# Designing an antibody Fv against amicyanin

Amicyanin, the target: MRLISRRTMLAILAGMSFAPAVAARADTQLHVIEIDKMKFGAAPAEIHVGDTIVWKNIDLVKHTATARDGSFDIDLPRKSQDSMIVKTPGTVEVYCRYHPGMIMTLVVTA

The starting Fv, numbered sequentially along each chain: VH: EVQLVQSGAEVKKPGESLKISCKGSGYTFTDNDIGWVRQMPGKGLEWMGYIYPEVSETRYSEKFKVQVTISADKSISTAYLQWSSLKASDTAMYYCARMNDDDDTPLTIDVWGQGTLVTVSS VL: DIVMTQTPLSLSVTPGQPASISCRSSQSLLDGIGHDLLHWYLQKPGQSPQLLIYEGSNRYSGVPDRFSGSGSGTDFTLKISRVEAEDVGVYYCMQLYMYPLTFGQGTKVEIK

The two are predicted to dock like this:
């Protein structure tokens, strides 16, 4: 039996989105990127260091959001989500370790 | 024992509304999706959509998206399928089914309700 | 949508003889960690579907060992080594790889 289900991760994220710690800067933003049908959703138009990205896997297969440069690697079980705080400016390619043809690009500004 | 028990057979006329139910027991109802499957007389199985009862998240097959509404009342462990205006072509057997989708277990649709026959005729 | 194609659509079998049902998907059903998200169901006359085989080849709890599944990717086979009277009904393959979930057309198995 799993200790934490994918649906419990949604409740944790909702708490994180509400929590003061999510506002590490006075003007931080929250971005949701969905993974569906073996594709990453559209990259947010403006991402700044300190913003939060929520990766939401709505597929029936597991995925990852893995930075090509190694700066992050987030496991996303089927029908789950998880978040990260964006720390590094620049352009980063993100792919799925299980489906290497699943690729997107994030552009992060300071 | 995990069970899904559906409401009884319905005989309706075109244009009438209908809401059929699927009550889950023997597990934590809000942990798993409940899907709906249509079987027209003499035909195969068609996936209609599902609901995740904890937050009422739904996803529909495009074919059924505007024809039915899937809902749930988690306080009584019950999912619903409803039509605002039935058509004769809605005549079918309707099954609810539980998706066991925990990462640590195989993804399955393992428990099915007994079916609800809906007959729509003039 | 992923199209699931079953052959044959109807099968008449002498009791005690083997039966074989093919299912082909319009795309691979492998989930990237080696699991084929393809299941087999039996719908006996007047009953709801029941799970027989999950992930291509694994028998569900309580399913007799005369049922076996094989194949991977896009081509799958369900075999019944010795058909019994209780095995009559319609067999469906179903994919759980991608929404919407889709079924094959069904294979009706009868005793002759």
């Amino acid at each position: 039996m799993r200790l934490i289900s994918r649906r419990t991760m949604l409740a944790i994220l909702a708490g994180m989105s509400f929590a003061p710690a999510v506002a590490a800067r006075a003007d931080t933003q929250l971005h949701v990127i969905e993974i569906d049908k073996m594709k990453f959703g559209a990259a947010p138009a403006e991402i700044h260091v300190g913003d939060t990205i929520v990766w939401k896997n709505i597929d029936l297969v597991k995925h990852t959001a893995t930075a090509r440069d190694g700066s992050f690697d987030i496991d996303l079980p089927r029908k789950s989500q998880d978040s990260m705080i964006v720390k590094t400016p620049g352009t980063v390619e993100v792919y799925c370790r299980y489906h290497p043809g699943m690729i997107m690009t994030l552009v992060v500004t300071a | 024992e995990v069970q899904l028990v559906q409401s009884g057979a319905e005989v309706k006329k075109p244009g009438e509304s209908l809401k059929i139910s699927c009550k889950g027991s023997g597990y934590t109802f809000t942990d798993n999706d409940i899907g709906w499957v249509r079987q027209m007389p003499g035909k195969g199985l068609e996936w209609m959509g599902y609901i995740y009862p904890e937050v009422s998240e739904t996803r529909y097959s495009e074919k059924f998206k505007v024809q039915v509404t899937i809902s749930a009342d988690k306080s009584i462990s019950t999912a619903y399928l409803q039509w605002s205006s039935l058509k004769a072509s809605d005549t079918a057997m309707y099954y609810c089914a539980r998706m066991n989708d925990d990462d640590d277990t195989p993804l399955t649709i393992d428990v099915w309700g007994q079916g609800t026959l809906v007959t729509v005729s003039s | 949508d992923i199209v699931m194609t079953q052959t044959p659509l109807s099968l008449s079998v002498t009791p005690g003889q083997p039966a074989s049902i093919s299912c082909r998907s319009s795309q691979s059903l492998l989930d990237g960690i080696g699991h084929d998200l393809l299941h087999w169901y039996l719908q006996k006359p007047g009953q709801s579907p029941q799970l027989l085989i999950y992930e291509g080849s694994n028998r569900y709890s309580g399913v007799p060992d005369r049922f076996s599944g094989s194949g991977s990717g896009t081509d799958f086979t369900l075999k019944i080594s010795r058909v019994e009277a209780e095995d009559v009904g319609v067999y469906y393959c179903m994919q759980l790889y991608m929404y919407p979930l889709t079924f094959g057309q069904g294979t009706k198995v009868e005793i002759k």

All structures and binding effects here are computed by a model, not measured.

## Round 1: light Y99K

Light Y99K, in CDR-L3, reduces predicted binding. The tyrosine rests against target L60 and hydrogen-bonds to target K79, while its backbone bonds to target K37. With lysine, the model cannot settle on a pose. Losing the ring and adding positive charge near target lysines could both hurt. The starting design remains the incumbent, the best so far.

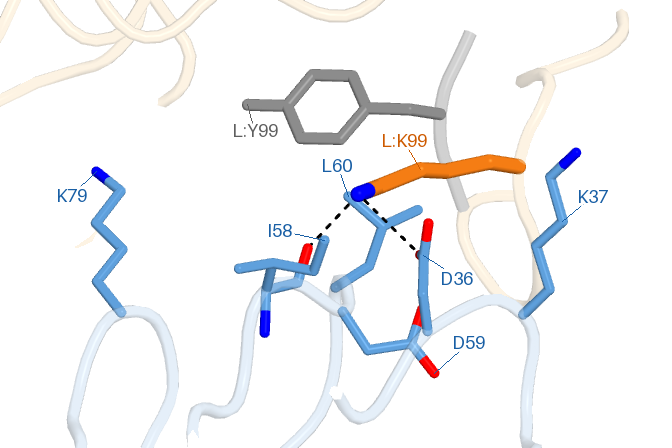
Light Y99K near target K37, L60 and K79, with the old side chain gray, the new one orange and target residues blue. In every panel, a dashed line is a polar contact in that particular model; a bond that most other predictions lack is treated as absent in the text.

## Round 2: light I33E + light L101I

With light I33E + L101I, predicted binding is improved. In CDR-L1, the isoleucine lies against target K62 and Y98. Glutamate is long enough to keep that packing, and its carboxylate adds a salt bridge to K62. In CDR-L3, light I101 packs against target L60, which the leucine only grazed. The pose shifts, and light Y99 loses its own contact with L60.

The salt bridge is an appealing explanation, but the swaps arrive together and neither can claim the credit. Both carry forward.

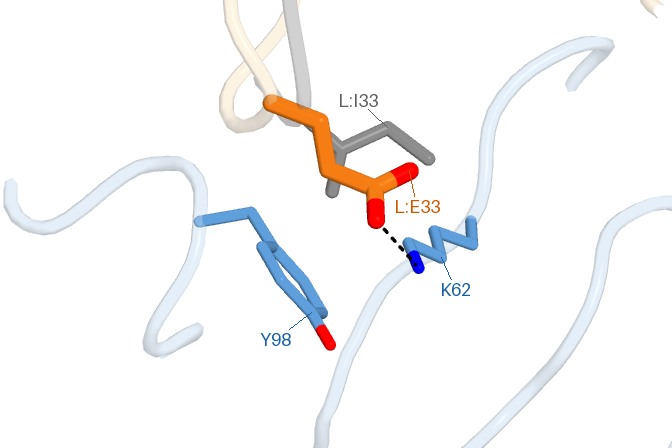
Light I33E beside target K62 and Y98.

## Round 3: heavy L107V + light E33D

Heavy L107V + light E33D is expected to be a weaker binder than the incumbent. Each swap shortens a side chain. Valine in CDR-H3 still meets target R78, as leucine does. Aspartate keeps the salt bridge to target K62 but gives up glutamate's packing against K62 and Y98.

Heavy M99 and light Y99 pick up contacts with target L60, evidently without compensating. Lost reach may be the problem at either position, and the pair is dropped.

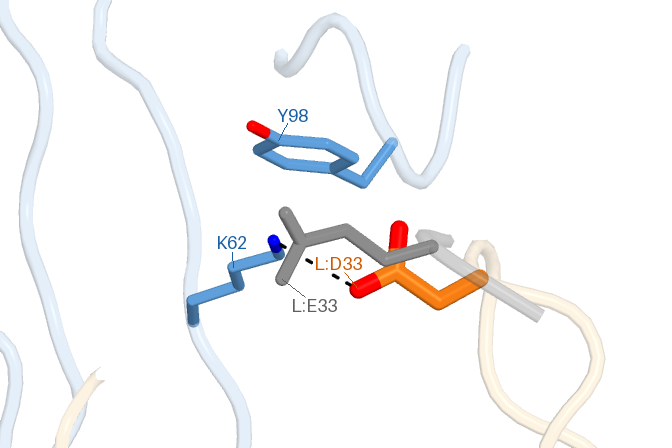
Light E33D with target K62 and Y98.

## Round 4: heavy R59D

The CDR-H2 swap heavy R59D is computed to be unfavorable. Arginine forms a salt bridge with target D36, lies along target I58 and hydrogen-bonds to that residue's backbone. Aspartate makes no lasting contact, probably because it is short and shares the charge of D36. Other contacts rearrange, including a new hydrogen bond from heavy Y50 to target K79, but the arginine stays.

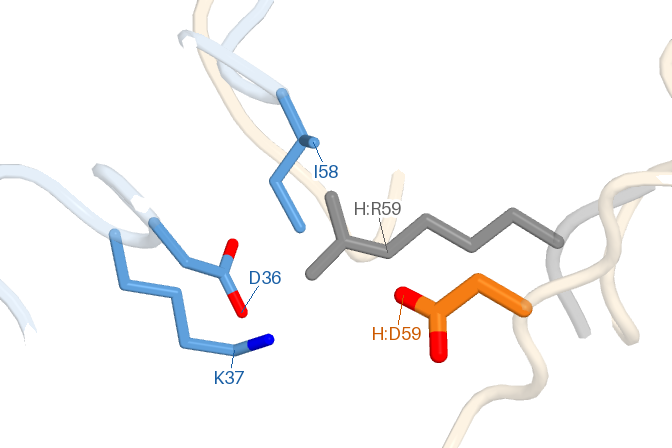
Heavy R59D next to target D36, K37 and I58.

## Round 5: heavy D33Y

Heavy D33Y makes the Fv less likely to bind, by the model. This CDR-H1 aspartate forms a salt bridge with target K79, whereas tyrosine merely leans against the lysine. The pose moves, bringing heavy Y50 against target L60 and K79 but breaking the backbone hydrogen bond from light Y99 to target K37. Packing seems a poor substitute for the charge pair, and the incumbent stands.

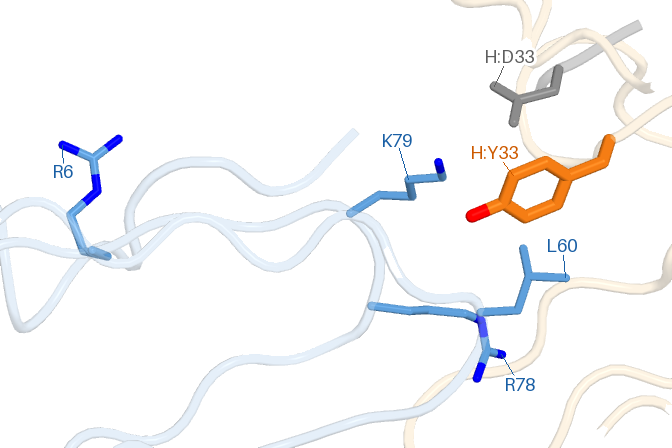
Heavy D33Y among target R6, L60, R78 and K79.

## Round 6: heavy D101Y

Predicted binding is sharply reduced by heavy D101Y, in CDR-H3. The aspartate pairs with target R78, and the tyrosine variant yields no reliable pose to compare. The cause could be the loss of an acid near a basic patch, or a bulky ring that the loop cannot accommodate. The swap is discarded.

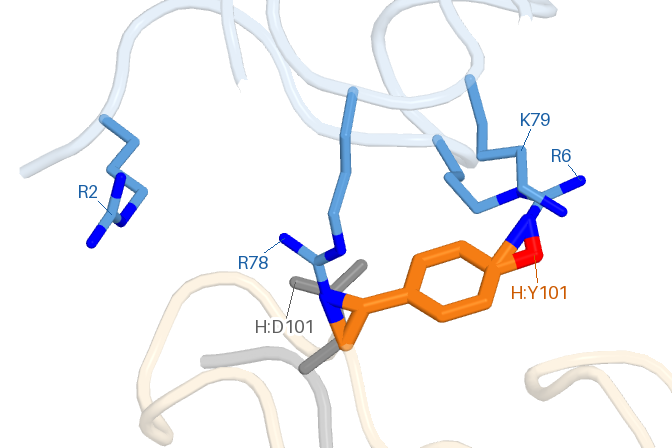
Heavy D101Y with target R2, R6, R78 and K79.

## Round 7: heavy D103E

Heavy D103E, further along CDR-H3, leaves predicted binding essentially unchanged. Aspartate only brushes target R2. The longer glutamate, in a shifted pose, packs against it and forms a salt bridge. That may be worth little because R2 lies near the end of the target chain, where flexibility and water can offset a charge pair. The incumbent keeps heavy D103.

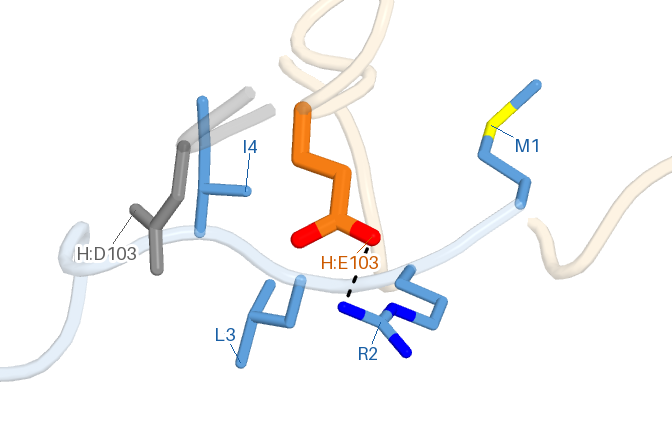
Heavy D103E alongside target M1, R2, L3 and I4.

## Round 8: light L96T

Light L96T, in CDR-L3, is expected to give a stronger binder. Little changes locally: leucine skims target L60, and the smaller, polar threonine skims target L60 and V61. The pose shifts, however. Heavy N100 gains a backbone hydrogen bond to target R78, heavy D103 meets target P77, and light Y99 returns to target L60.

The benefit may therefore come from how the whole Fv sits. The salt bridge between heavy D101 and target R78 disappears, which suggests that its loss alone does not explain round 6. Light T96 joins the incumbent.

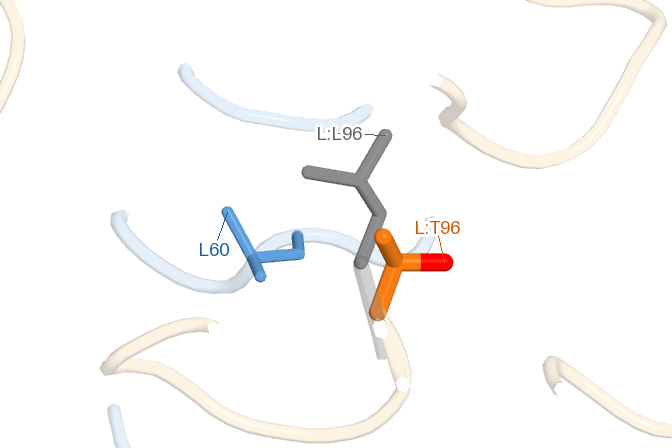
Light L96T near target L60.

## Round 9: heavy N100W

After heavy N100W, predicted binding is about the same. The CDR-H3 asparagine has a backbone hydrogen bond to target R78, while tryptophan finds no consistent partner. As the pose adjusts, heavy D33 and D101 form salt bridges with R78, but packing against target I58 and P77 is lost. The gains and losses plausibly cancel, and the swap is not kept.

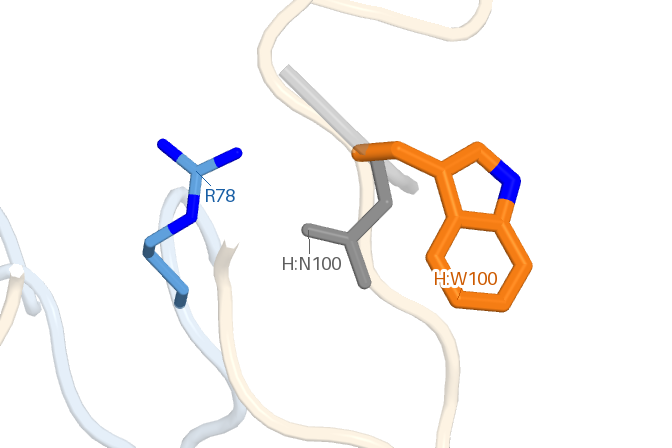
Heavy N100W beside target R78.

## Round 10: light G32L

Light G32L is computed to be unfavorable. The CDR-L1 glycine lightly touches target Y98 and H99, and leucine packs against target Y98 and P100. That added contact does not explain the result. One possibility is that the loop needs a backbone shape that glycine adopts more easily than leucine. Glycine is retained.

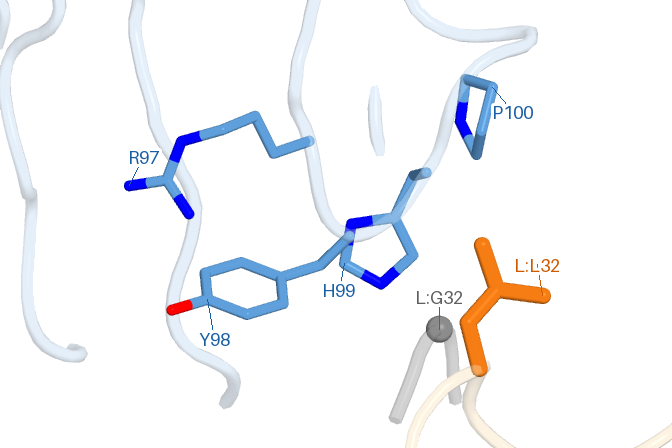
Light G32L with target R97, Y98, H99 and P100.

## Round 11: heavy L107V + light Y99K

Combining heavy L107V + light Y99K reduces predicted binding. Valine keeps leucine's contacts with target L60 and R78. Lysine still touches target K37 and L60, but trades tyrosine's backbone hydrogen bond to K37 for a salt bridge with target D36 and a hydrogen bond to the backbone of target I58.

Heavy R59 loses those very interactions in the shifted pose, so the lysine appears to displace an existing partner. The blame cannot be divided between the swaps here, and neither carries forward.

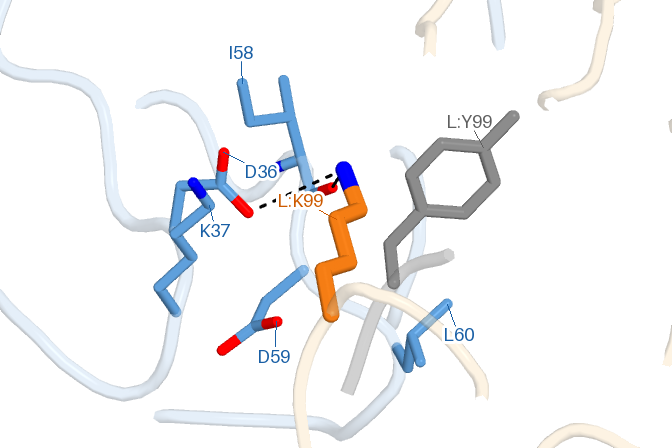
Light Y99K among target D36, K37, I58 and L60.

## Round 12: heavy Y52A + heavy M99N

Heavy Y52A + M99N is expected to be a much weaker binder. In CDR-H2, neither tyrosine nor alanine holds a stable contact with the target. In CDR-H3, methionine just reaches target K79 and asparagine does not.

Such slight contacts cannot account for so large a drop. The pose moves and loses packing at target I58 and P77, so one or both original side chains may support the binding loops. Both stay in the incumbent.

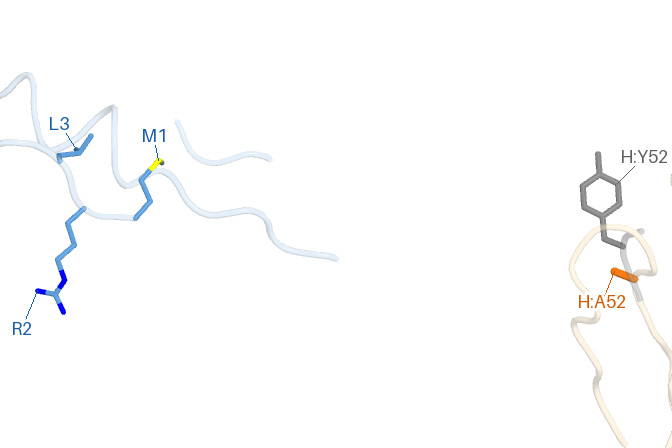
Heavy Y52A with target M1, R2 and L3.

## Round 13: heavy D33N

With heavy D33N, the Fv is far less likely to bind, by the model. Aspartate supplies the salt bridge to target K79, and the asparagine variant cannot be placed with confidence. Because asparagine is nearly the same size but neutral, this is a cleaner test than the tyrosine of round 5. Together they point to negative charge as the key property, and the aspartate remains.

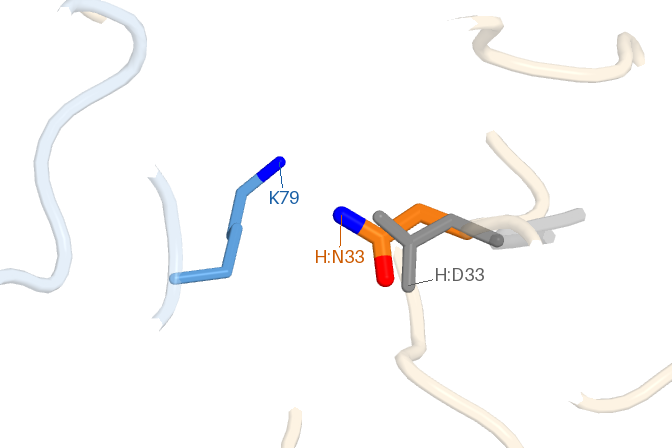
Heavy D33N next to target K79.

## Round 14: light N58K

Light N58K, in CDR-L2, improves predicted binding. Neither asparagine nor lysine makes a persistent contact with amicyanin, so the contacts offer no explanation. An indirect effect on neighboring loops is possible, though speculative. The variant becomes the incumbent.

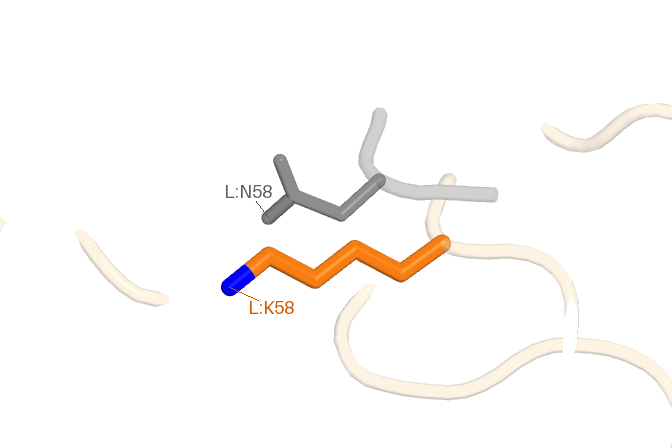
Light N58K, with no target residue close enough to draw.

## Round 15: heavy L107V

On its own, heavy L107V is computed to be strongly unfavorable. Leucine and valine both sit against target L60 and R78, so the partners alone do not reveal why. Valine is shorter and branches closer to the backbone, which may loosen the fit or strain CDR-H3. The swap could also have contributed to the losses in rounds 3 and 11, although those began from different incumbents. Leucine stays.

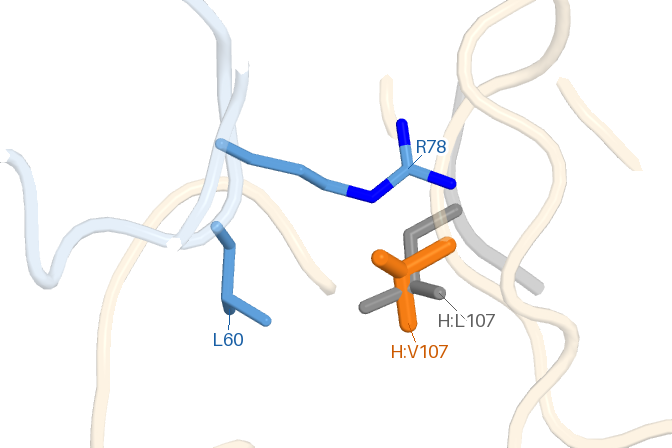
Heavy L107V beside target L60 and R78.

## Round 16: heavy L107D + light Y97E

Predicted binding is greatly reduced with heavy L107D + light Y97E. In the incumbent, the leucine lies against target L60 and R78, and the CDR-L3 tyrosine against target M38. The variant has no trustworthy pose. Carboxylates are costly to bury against nonpolar side chains, which is a likely cause, though the swaps are not tested separately. Both are rejected.

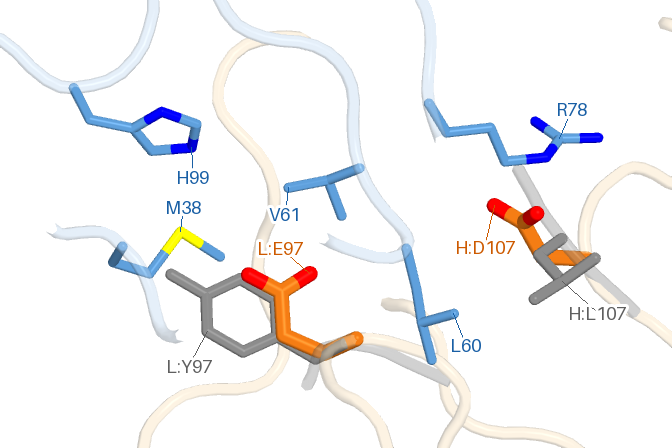
Heavy L107D + light Y97E laid onto the earlier design's pose, with target M38, L60, V61, R78 and H99.

## The final design

The best design is the incumbent from round 14, carrying light I33E + N58K + L96T + L101I and an unchanged heavy chain. It is expected to be a much stronger binder than the start, and the model is moderately confident in its interface.

Its sequence: VH: EVQLVQSGAEVKKPGESLKISCKGSGYTFTDNDIGWVRQMPGKGLEWMGYIYPEVSETRYSEKFKVQVTISADKSISTAYLQWSSLKASDTAMYYCARMNDDDDTPLTIDVWGQGTLVTVSS VL: DIVMTQTPLSLSVTPGQPASISCRSSQSLLDGEGHDLLHWYLQKPGQSPQLLIYEGSKRYSGVPDRFSGSGSGTDFTLKISRVEAEDVGVYYCMQTYMYPITFGQGTKVEIK

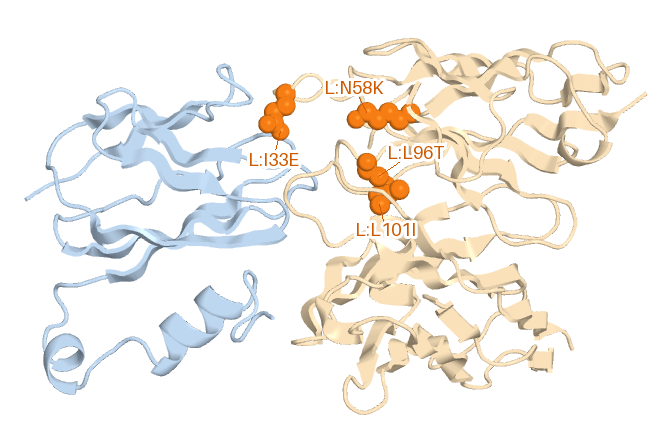
The final complex, with amicyanin pale blue, the Fv pale orange and side chains that differ from the start as orange spheres.

## What amicyanin wants from a binder

The predictions favor matched charges around a nonpolar patch. Heavy position 33 should be acidic: its aspartate pairs with target K79 and, in the final model, target R7. Heavy 59 suits a long, basic arginine that reaches target D36 and I58. Light 33 suits glutamate, which pairs with target K62 while packing against target Y98, though it is only tested alongside other swaps.

Against target L60 and M38, the model prefers leucine at heavy 107 and tyrosine at light 99, with less direct support for tyrosine at light 97. It also favors keeping heavy D101 and light G32, and choosing threonine at light 96 and lysine at light 58, for reasons that direct contacts do not settle.

The changes to avoid are neutralizing heavy D33, reversing the charge of heavy R59, shortening heavy L107, placing charges against the nonpolar patch, and replacing heavy Y52 and M99 together. An extra contact is not enough by itself to improve predicted binding, so each swap is best judged by its effect on the whole interface.